Changing an antibody Fv against an Lrp/AsnC family regulator

The starting design is an antibody Fv that the modelling cannot place with confidence on its target, an Lrp/AsnC family transcriptional regulator from the Terrabacteria group. All structures and outcomes here are computed predictions, and none has been checked by experiment.

Target, possibly one domain of the protein: MKAYMFINAMRGQSLALTKAIRVVGGVTGADAITGDYDIVAMVEARDLADLRTTMAGVQAIDGILKTTTCMVLSD

Starting design: VH: EVQLVESGGGLVQPGGSLRLSCAASGFTLTSRFIHWVRQAPGKGLEWVGAILPLVGDTNYADSVKGRFTISADTSKNTAYLQMNSLRAEDTAVYYCARLVIPRGKPRLYYWGQGTLVTVSS VL: DIQMTQSPSSLSASVGDRVTITCRASQVIKSFLAWYQQKPGKAPKLLIYAASNLASGVPSRFSGSGSGTDFTLTISSLQPEDFATYYCQQLYIFPYTFGQGTKVEIK

Predicted complex (target, then binder):
């Protein structure tokens, strides 16, 4: 299953935090972006339990202020 | 049970070098910003720098940039402050700290007890 | 760099007094401001985070207010254990600068 995580981060730290997010298991990509969110991450997981583990890993990084996880609707 | 313990302070001559350690227990520092803050005798607090150990990203105050290097050894759960080209104005108590940035939940902020660095002839 | 200016640099007060300390940022920091208490020979202790949130275990006589550039720490009824030096710190953007401190002394 695929999900996108939209992330708000402490100002001036988006590039460092993007690198840190990419290291978290289950994250297949992360980019600093413009707009209402600072970072978008792509997550692949086997099931909801794996997804929760990945989300917790991202949320544990200092400098992450808020995350919003959006599941990809397939087919 | 979260603790930060600084060590490695002492007397050093101007131009010398010294490495401080910040040993963390009760949490894993890998994904946490670890900050160094110093206080000269009778003076205020001065932020020195920070590291995110997971990716090795560092930031420094202008007063120490180029002379001080922050590093971490995640296998030892320890951060380091390498101080080179020391000056009299670097004389201070050096604290390491974990400052928790608000994310909508209560968090404990932890400071070490500090370690004194004296730069004197 | 964002400069943090505290006022006053020192004050004298009696037990039971209402004490107000101000902190001004040189540019907008929204609500990314913390207040610390420090007693001689001790590490700083967090009092307030995000301008107005009371840290765990801090007495309710402490309160913080403000946003943008102007911030206030208030002690509603000063107690003997509150004689200390107080620091503000901005946590908006690196470097995370501190104010110069305000010493609160017994009158």
């Amino acid at each position: 299953m695929k999900a996108y995580m939209f992330i708000n981060a402490m100002r001036g730290q988006s590039l460092a935090l993007t690198k840190a997010i990419r290291v978290v298991g289950g994250v297949t990509g992360a980019d600093a972006i413009t707009g209402d969110y600072d970072i978008v991450a792509m997550v692949e997981a086997r099931d909801l339990a794996d997804l929760r583990t990945t989300m917790a890993g991202v949320q544990a990084i200092d400098g992450i202020l808020k995350t919003t996880t959006c599941m990809v609707l397939s087919d | 049970e979260v603790q930060l313990v600084e060590s490695g302070g002492g007397l050093v001559q101007p131009g010398g070098s010294l490495r401080l350690s910040c040993a963390a227990s009760g949490f894993t520092l890998t994904s946490r910003f670890i900050h160094w803050v110093r206080q000269a005798p009778g003076k205020g607090l001065e932020w020195v720098g920070a590291i995110l150990p997971l990716v090795g990203d560092t930031n420094y105050a202008d007063s120490v940039k180029g002379r001080f290097t922050i590093s971490a050894d995640t296998s030892k759960n320890t951060a380091y402050l390498q101080m080179n080209s020391l000056r009299a104005e670097d004389t201070a108590v050096y604290y390491c700290a974990r400052l928790v940035i608000p994310r909508g939940k209560p968090r404990l902020y932890y400071w070490g007890q500090g370690t004194l660095v004296t730069v004197s002839s | 760099d964002i400069q943090m200016t505290q006022s006053p640099s020192s004050l004298s007060a009696s037990v039971g007094d209402r004490v107000t300390i101000t902190c001004r940022a040189s540019q907008v920091i929204k609500s990314f401001l913390a207040w610390y208490q420090q007693k001689p020979g001790k590490a700083p202790k967090l009092l307030i985070y995000a301008a107005s949130n009371l840290a765990s275990g801090v007495p309710s006589r402490f309160s913080g207010s403000g946003s943008g550039t102007d911030f206030t720490l208030t002690i509603s009824s000063l107690q003997p254990e509150d004689f200390a030096t107080y620091y503000c710190q901005q946590l908006y953007i690196f470097p995370y600068t501190f104010g110069q401190g305000t010493k609160v002394e017994i009158k």

Numbering is sequential along each chain. Binder residues are marked VH or VL, and unmarked residues belong to the target. Each candidate is compared with the parent, the best design so far, and its changes are kept only if it ranks higher.

1. What follows from VH p.Ser31Tyr in CDR-H1 and VH p.Leu99Gln in CDR-H3, where neither old residue has a known contact? The candidate ranks lower. It still has no reliable placement, so contacts cannot explain the drop.

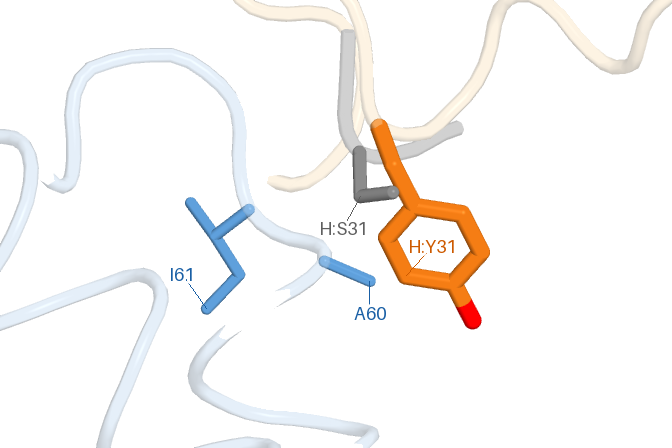
VH p.Ser31Tyr beside Ala60 and Ile61, with the old side chain gray, the new one orange and target residues blue. These views use one predicted model apiece and draw its polar contacts as dashes; the text follows the consensus of the predictions, so the two can differ.

2. Again without known contacts to go on, how do VH p.Gly104Asp in CDR-H3 and VL p.Ile93Thr in CDR-L3 fare? They rank higher, and the candidate becomes the parent. The Fv now has a defined position, with VL Thr93 grazing Arg11 and VH Asp104 making no lasting contact. So light a touch hardly explains the gain.

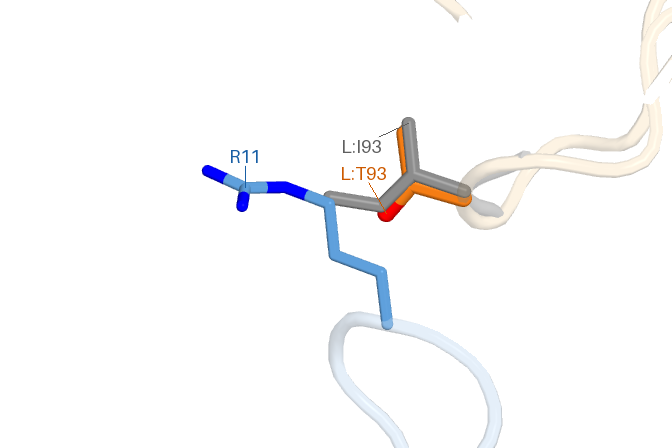
VL p.Ile93Thr beside Arg11.

3. VH Ser31 rests against Ile61 and shares a backbone hydrogen bond with Asp62, VH Asp57 in CDR-H2 lies against Ala16, and VL Tyr92 packs and hydrogen-bonds with Arg11. What do VH p.Ser31Ile, VH p.Asp57Ser and VL p.Tyr92Glu do? The candidate ranks higher and all three are kept. VH Ile31 retains the backbone bond and covers Ala60 as well as Ile61, while VH Ser57 only brushes Gln13 and Ala16. VL Glu92 forms a salt bridge with Arg11, and VL Thr93 gains a bond to that residue's backbone. VL Phe94 reaches Met10, though VH Ile101 leaves it. Added nonpolar contact and a matched charge are both plausible contributors.

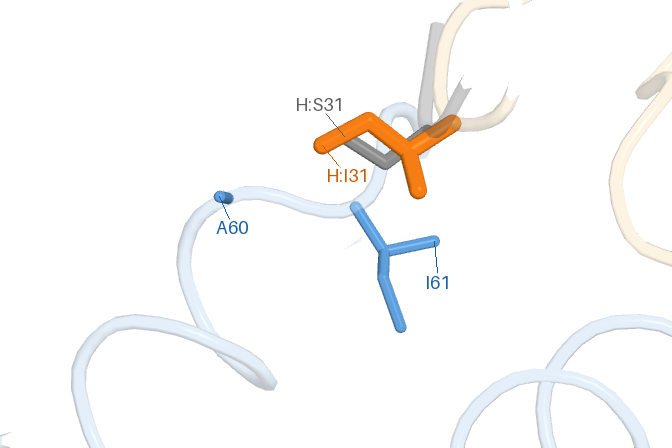
VH p.Ser31Ile with Ala60 and Ile61.

4. VH Leu52 skims Leu17 and Ala20, VL Val28 skims Arg11, and VL Phe94 lies against Met10 and Gln13. Where do VH p.Leu52Ile, VL p.Val28Leu and VL p.Phe94Pro leave the design? It ranks far lower, and its placement becomes uncertain. Proline removes a broad aromatic face and constrains CDR-L3, a possible cause, although the other changes may share the blame.

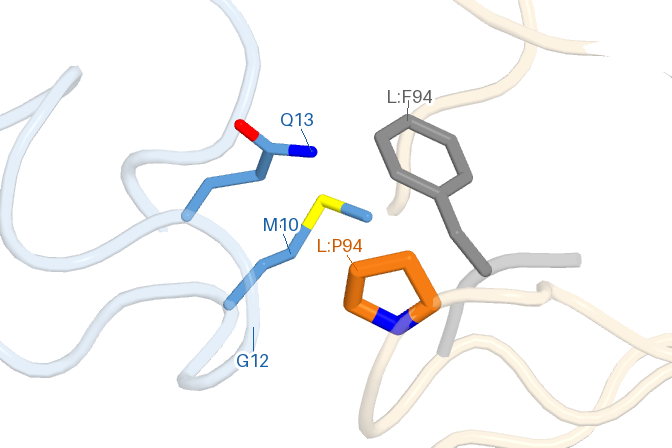
VL p.Phe94Pro with Met10, Gly12 and Gln13.

5. VH Phe33 touches Met10, Gln13 and Asp62, also bonding to the last through its backbone. VH Leu54 covers Ala20 and Val23, and VH Asp104 sits near the like-charged Asp62. What comes of VH p.Phe33Ile, VH p.Leu54Asn and VH p.Asp104Glu? The ranking is far lower, with no dependable binding position. Isoleucine may not span what the ring does, and polar asparagine is probably a poor match for a nonpolar patch of helix.

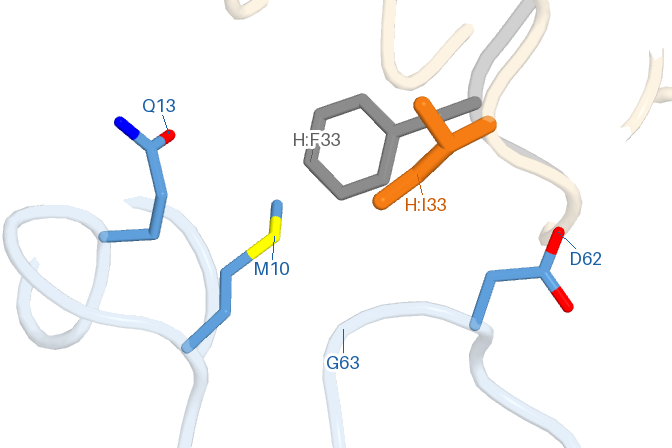
VH p.Phe33Ile among Met10, Gln13, Asp62 and Gly63.

6. What about VH p.Phe33His, at the ring touching Met10, Gln13 and Asp62, with VH p.Leu52Met, at the light contact with Leu17 and Ala20? This candidate ranks far lower and cannot be placed reliably. Histidine is a smaller, more polar ring and methionine is more flexible than leucine, so either could upset a close nonpolar fit.

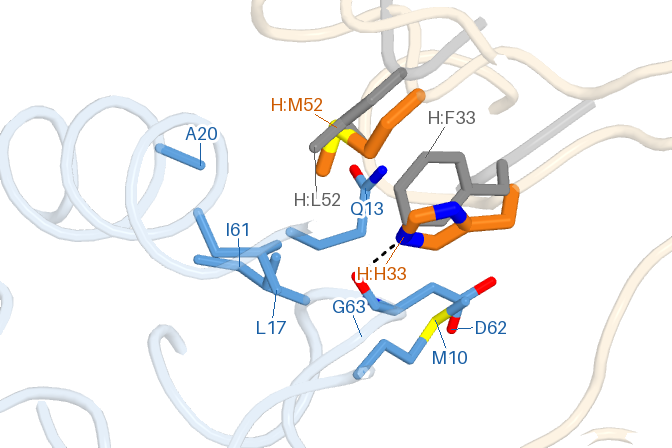
VH p.Phe33His and VH p.Leu52Met with Met10, Gln13, Leu17, Ala20 and Ile61 to Gly63.

7. VH Arg32 forms a salt bridge with Asp62 and bonds to the Ala60 backbone, VH Gly56 has no stable contact, and VL Tyr96 leans on Met10. How do VH p.Arg32Gln, VH p.Gly56Asp and VL p.Tyr96Phe compare? They rank far higher, giving a new parent. VH Gln32 only grazes Ala60 and Asp62, VH Asp56 stays clear of the target, and VL Phe96 keeps Met10, which VH Ile101 rejoins. VH Arg98 loses its salt bridge to Asp62, while VH Arg107 now packs against that residue. Fewer arginines crowding one carboxylate may help, as may a less polar setting for Met10, but no change is isolated.

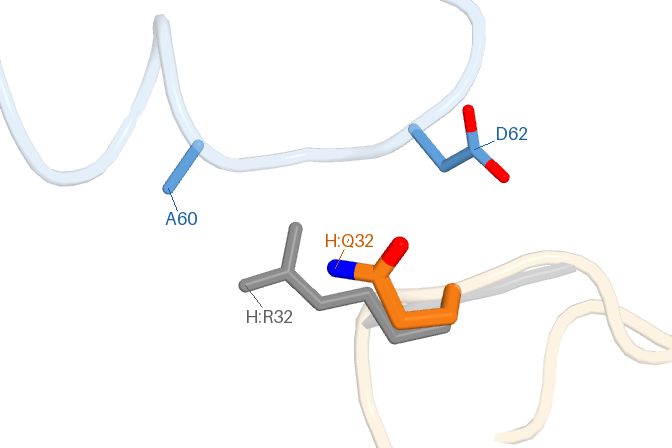
VH p.Arg32Gln beside Ala60 and Asp62.

8. With VL Glu92 salt-bridged to Arg11 and VL Phe96 against Met10, what is the effect of VL p.Glu92Tyr and VL p.Phe96Leu? The design ranks lower. The restored tyrosine packs and hydrogen-bonds with Arg11 but offers no charge, and leucine scarcely reaches Met10. VH Phe33 also loses Met10, and VL Gln27 its bond to Arg11. Both target residues appear less well held.

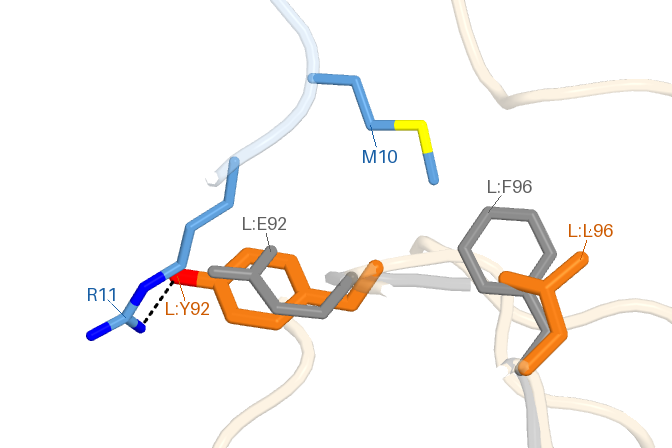
VL p.Glu92Tyr and VL p.Phe96Leu with Met10 and Arg11.

9. VH Ser57 brushes Gln13 and Ala16, VH Pro102 brushes Leu65, and VL Phe32 in CDR-L1 packs against Leu65. What happens with VH p.Ser57Lys, VH p.Pro102Leu and VL p.Phe32Pro? Together they rank far lower. The lysine settles against Ala16 and the leucine against Leu65, but VL Pro32 loses touch with the target. VH Arg103 gives up Leu65 and its bond to the Gln59 backbone, a bond VH Lys105 takes over. The new packing apparently cannot offset a lost ring and a rearranged CDR-H3.

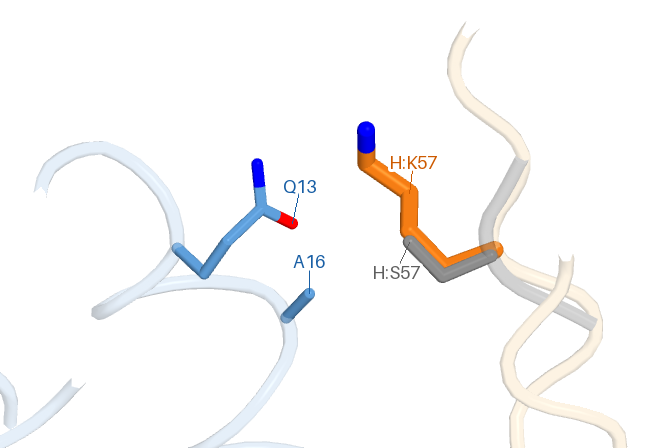
VH p.Ser57Lys near Gln13 and Ala16.

10. VH Leu54 covers Ala20 and Val23, while VH Ile101 and VL Phe96 both meet Met10. How does a candidate with VH p.Leu54Tyr, VH p.Ile101Glu and VL p.Phe96Ile do? It ranks far lower. The tyrosine keeps only Val23, VL Ile96 hardly meets Met10, and VH Phe33 loses it. VH Glu101 bonds to the Gly63 backbone but presses its negative charge close to Asp62. Repulsion and a poorly covered Met10 probably both count.

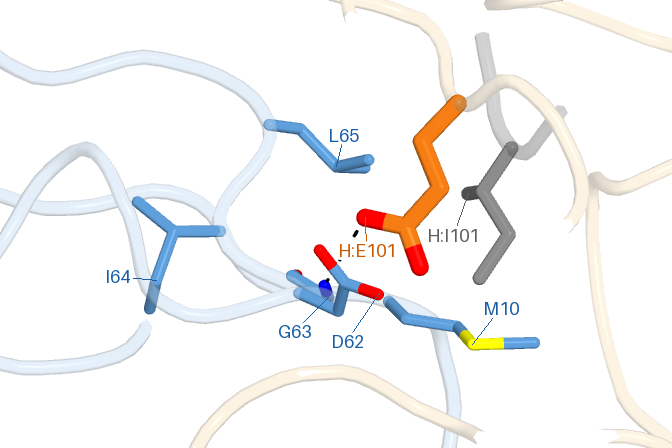
VH p.Ile101Glu with Met10 and Asp62 to Leu65.

11. VH Arg107 bonds to the backbone of Gln59, Ala60 and Ile61 and forms a salt bridge with Asp62. VH Pro102 brushes Leu65, and VL Phe96 meets Met10. What results from VH p.Pro102Tyr, VH p.Arg107Gly and VL p.Phe96Val? A lower ranking follows. The tyrosine still only brushes Leu65, and neither the glycine nor the valine holds a contact. VH Phe33 and VH Ile101 leave Met10, though VL Leu91 reaches it. Thinner packing there may matter as much as the missing arginine, or more.

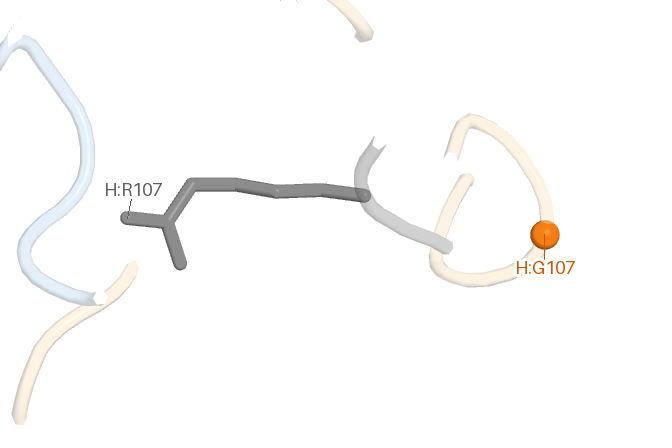
VH p.Arg107Gly, with the parent overlaid on the candidate's pose and no target residue near enough to draw.

12. VH Leu52 skims Leu17 and Ala20, VH Val55 rests on Lys19 and Ala20, and VH Asp104 now grazes Leu65. What do VH p.Leu52Glu, VH p.Val55Thr and VH p.Asp104Glu bring? The candidate ranks far lower and has no trustworthy placement. The CDR-H2 changes put polar groups toward a largely nonpolar helix face, which may be costly. Since nonpolar replacements of VH Leu52 also accompany large drops, its shape could matter too.

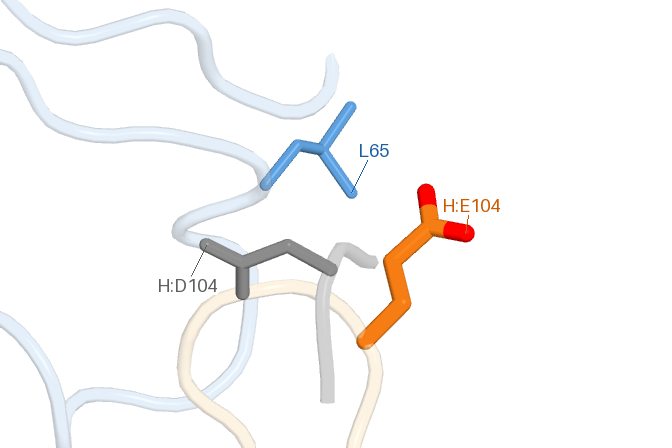
VH p.Asp104Glu near Leu65.

13. VH Arg107 engages Gln59 through Asp62, and VL Thr93 packs against Arg11 and bonds to its backbone. How do VH p.Arg107Val and VL p.Thr93Asp turn out? They rank far lower. Valine makes no lasting contact, and aspartate touches Arg11 without the backbone bond or a salt bridge. VH Arg103 also loses its bond to Gln59, while VH Ile101 gains Gly63 and Leu65. An opposite charge near Arg11 seems insufficient without suitable geometry.

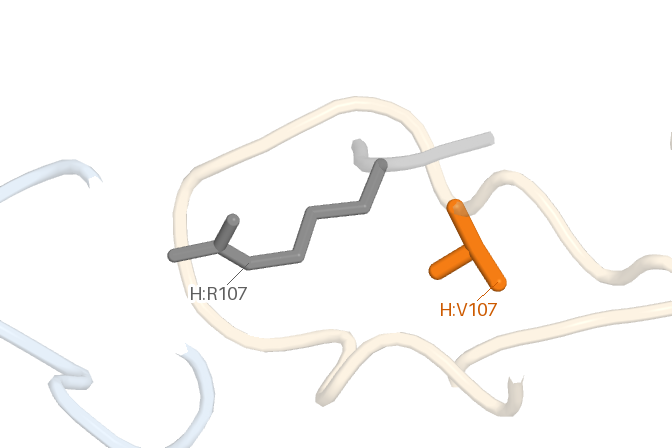
VH p.Arg107Val, with the parent superposed on the candidate's pose and no target residue within drawing range.

14. VH Asp104 grazes Leu65, VL Thr93 bonds to the Arg11 backbone, and VL Phe96 meets Met10. Where do VH p.Asp104Glu, VL p.Thr93Pro and VL p.Phe96Leu place the candidate? It ranks lower than the parent. The glutamate grazes Leu65 and Lys66, and proline touches Arg11 but cannot donate a hydrogen bond. As in candidate 8, leucine scarcely reaches Met10, VH Phe33 loses it, and VL Gln27 releases Arg11. The recurrence suggests that the VL Phe96 ring supports neighboring contacts.

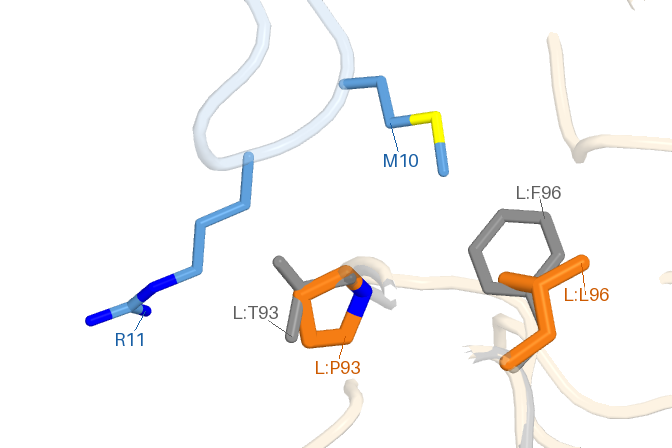
VL p.Thr93Pro and VL p.Phe96Leu with Met10 and Arg11.

15. VH Ile101 touches Met10, VL Phe94 touches Met10 and Gln13, and VH Arg107 engages Gln59 through Asp62. What is the outcome of VH p.Ile101Asn, VH p.Arg107Ile and VL p.Phe94Ile? The design ranks far lower, and its position is no longer clear. Altering the nonpolar cover of Met10 while removing the arginine's bonds may take away too much at once.

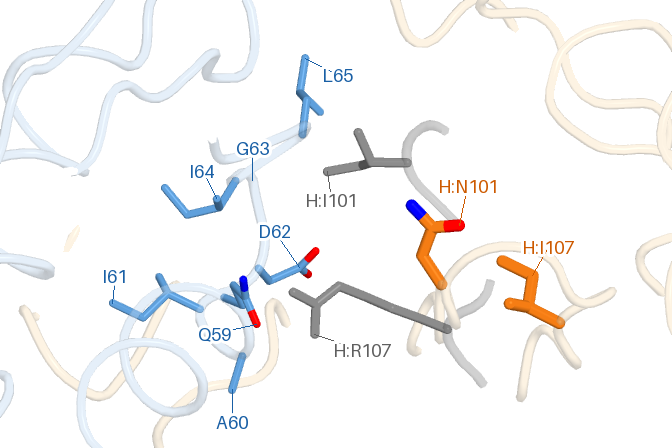
VH p.Ile101Asn and VH p.Arg107Ile with Gln59 to Leu65, the candidate overlaid on the parent's pose.

16. VH Phe33 spans Met10, Gln13 and Asp62, VH Asp104 grazes Leu65, and VH Arg107 pairs with Asp62. What do VH p.Phe33Val, VH p.Asp104Leu and VH p.Arg107Ala amount to? The ranking is far lower, without a reliable placement. Every replacement of VH Phe33 has coincided with this result, suggesting that its large nonpolar ring matters, though it never changes alone.

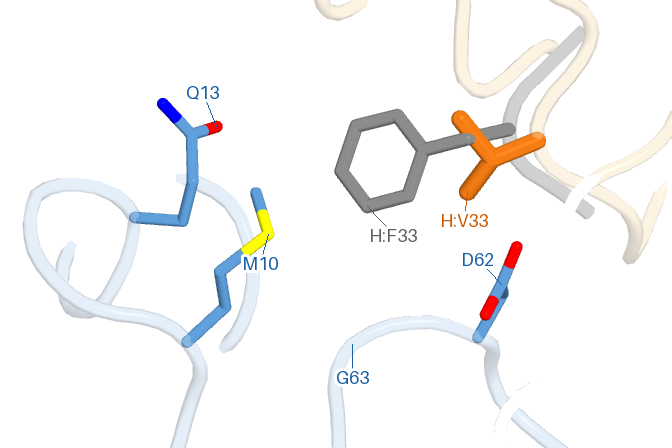
VH p.Phe33Val with Met10, Gln13, Asp62 and Gly63, the candidate overlaid on the parent's pose.

17. Given the bonds from VH Arg107 to Gln59 through Asp62, and from VL Thr93 to the Arg11 backbone, how do VH p.Arg107Ser and VL p.Thr93Ile fare? The candidate ranks about level with the parent, which stays. Serine makes no stable contact, and isoleucine packs against Arg11 without the bond. VH Phe33 loses Met10 and VH Arg103 loses Leu65. The contacts do not explain the tie, which cautions against treating either replaced residue as essential.

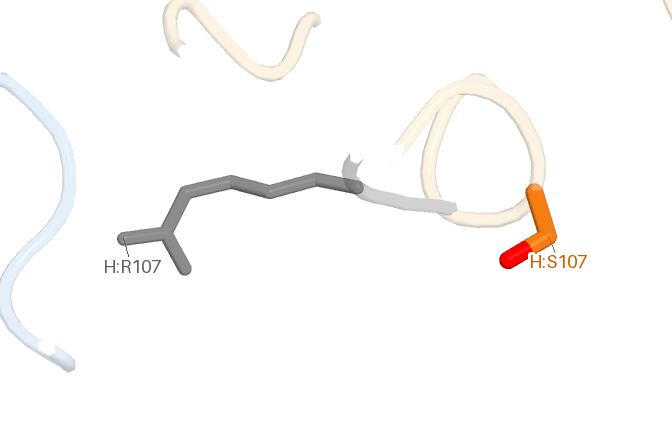
VH p.Arg107Ser, with the parent laid over the candidate's pose and no target residue close enough to show.

18. VL Phe32 packs against Leu65, and VL Thr93 bonds to the Arg11 backbone. What follows from VL p.Phe32Tyr and VL p.Thr93Asn? The pair ranks lower. Tyrosine keeps Leu65, and asparagine touches Arg11 without the bond. VL Gln27 also releases Arg11, and VH Arg107 loses its packing and salt bridge with Asp62. Since candidate 17 tolerates similar losses, these offer at best a partial explanation.

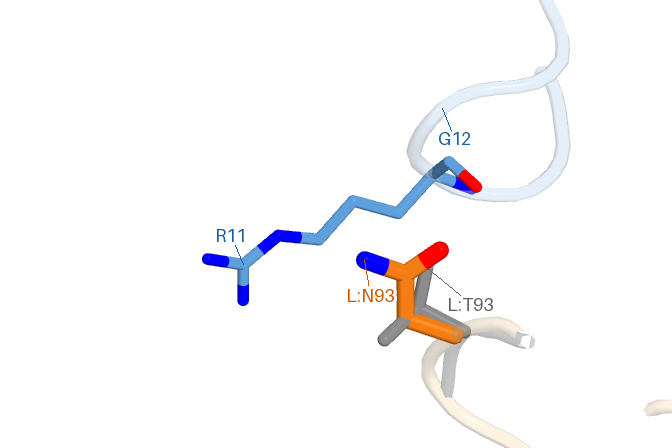
VL p.Thr93Asn beside Arg11 and Gly12.

The best design is candidate 7, which ranks far higher than the start and has a confidently predicted interface. It carries VH p.Ser31Ile, p.Arg32Gln, p.Gly56Asp, p.Asp57Ser and p.Gly104Asp, with VL p.Tyr92Glu, p.Ile93Thr and p.Tyr96Phe.

Final design: VH: EVQLVESGGGLVQPGGSLRLSCAASGFTLTIQFIHWVRQAPGKGLEWVGAILPLVDSTNYADSVKGRFTISADTSKNTAYLQMNSLRAEDTAVYYCARLVIPRDKPRLYYWGQGTLVTVSS VL: DIQMTQSPSSLSASVGDRVTITCRASQVIKSFLAWYQQKPGKAPKLLIYAASNLASGVPSRFSGSGSGTDFTLTISSLQPEDFATYYCQQLETFPFTFGQGTKVEIK

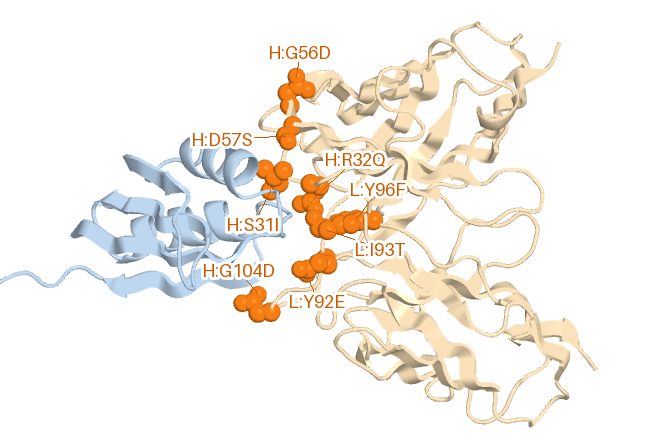
The whole final complex, with the target pale blue, the binder pale orange and side chains that differ from the start as orange spheres.

Because changes always come in groups, the preferences at single positions are inferences. The predictions favor enclosing Met10 with the aromatic rings of VH Phe33, VL Phe94 and VL Phe96, helped by nonpolar VH Ile101. At Arg11 they favor an acidic partner at VL 92, with hydrogen bonds from VL Gln27 and VL Thr93. The helix bearing Ala20 suits aliphatic side chains at VH 52, 54 and 55, and Leu65 suits the ring of VL Phe32.

Along Gln59 to Asp62, the favored arrangement combines nonpolar packing from VH Ile31, backbone bonds from CDR-H1, and the long donors VH Arg103 and VH Arg107, although the last can be replaced without clear cost in one combination. The predictions argue against shrinking the rings around Met10, putting an acid at VH 101 beside Asp62, turning polar groups toward the helix, or placing proline at the contacting positions of the VL loops.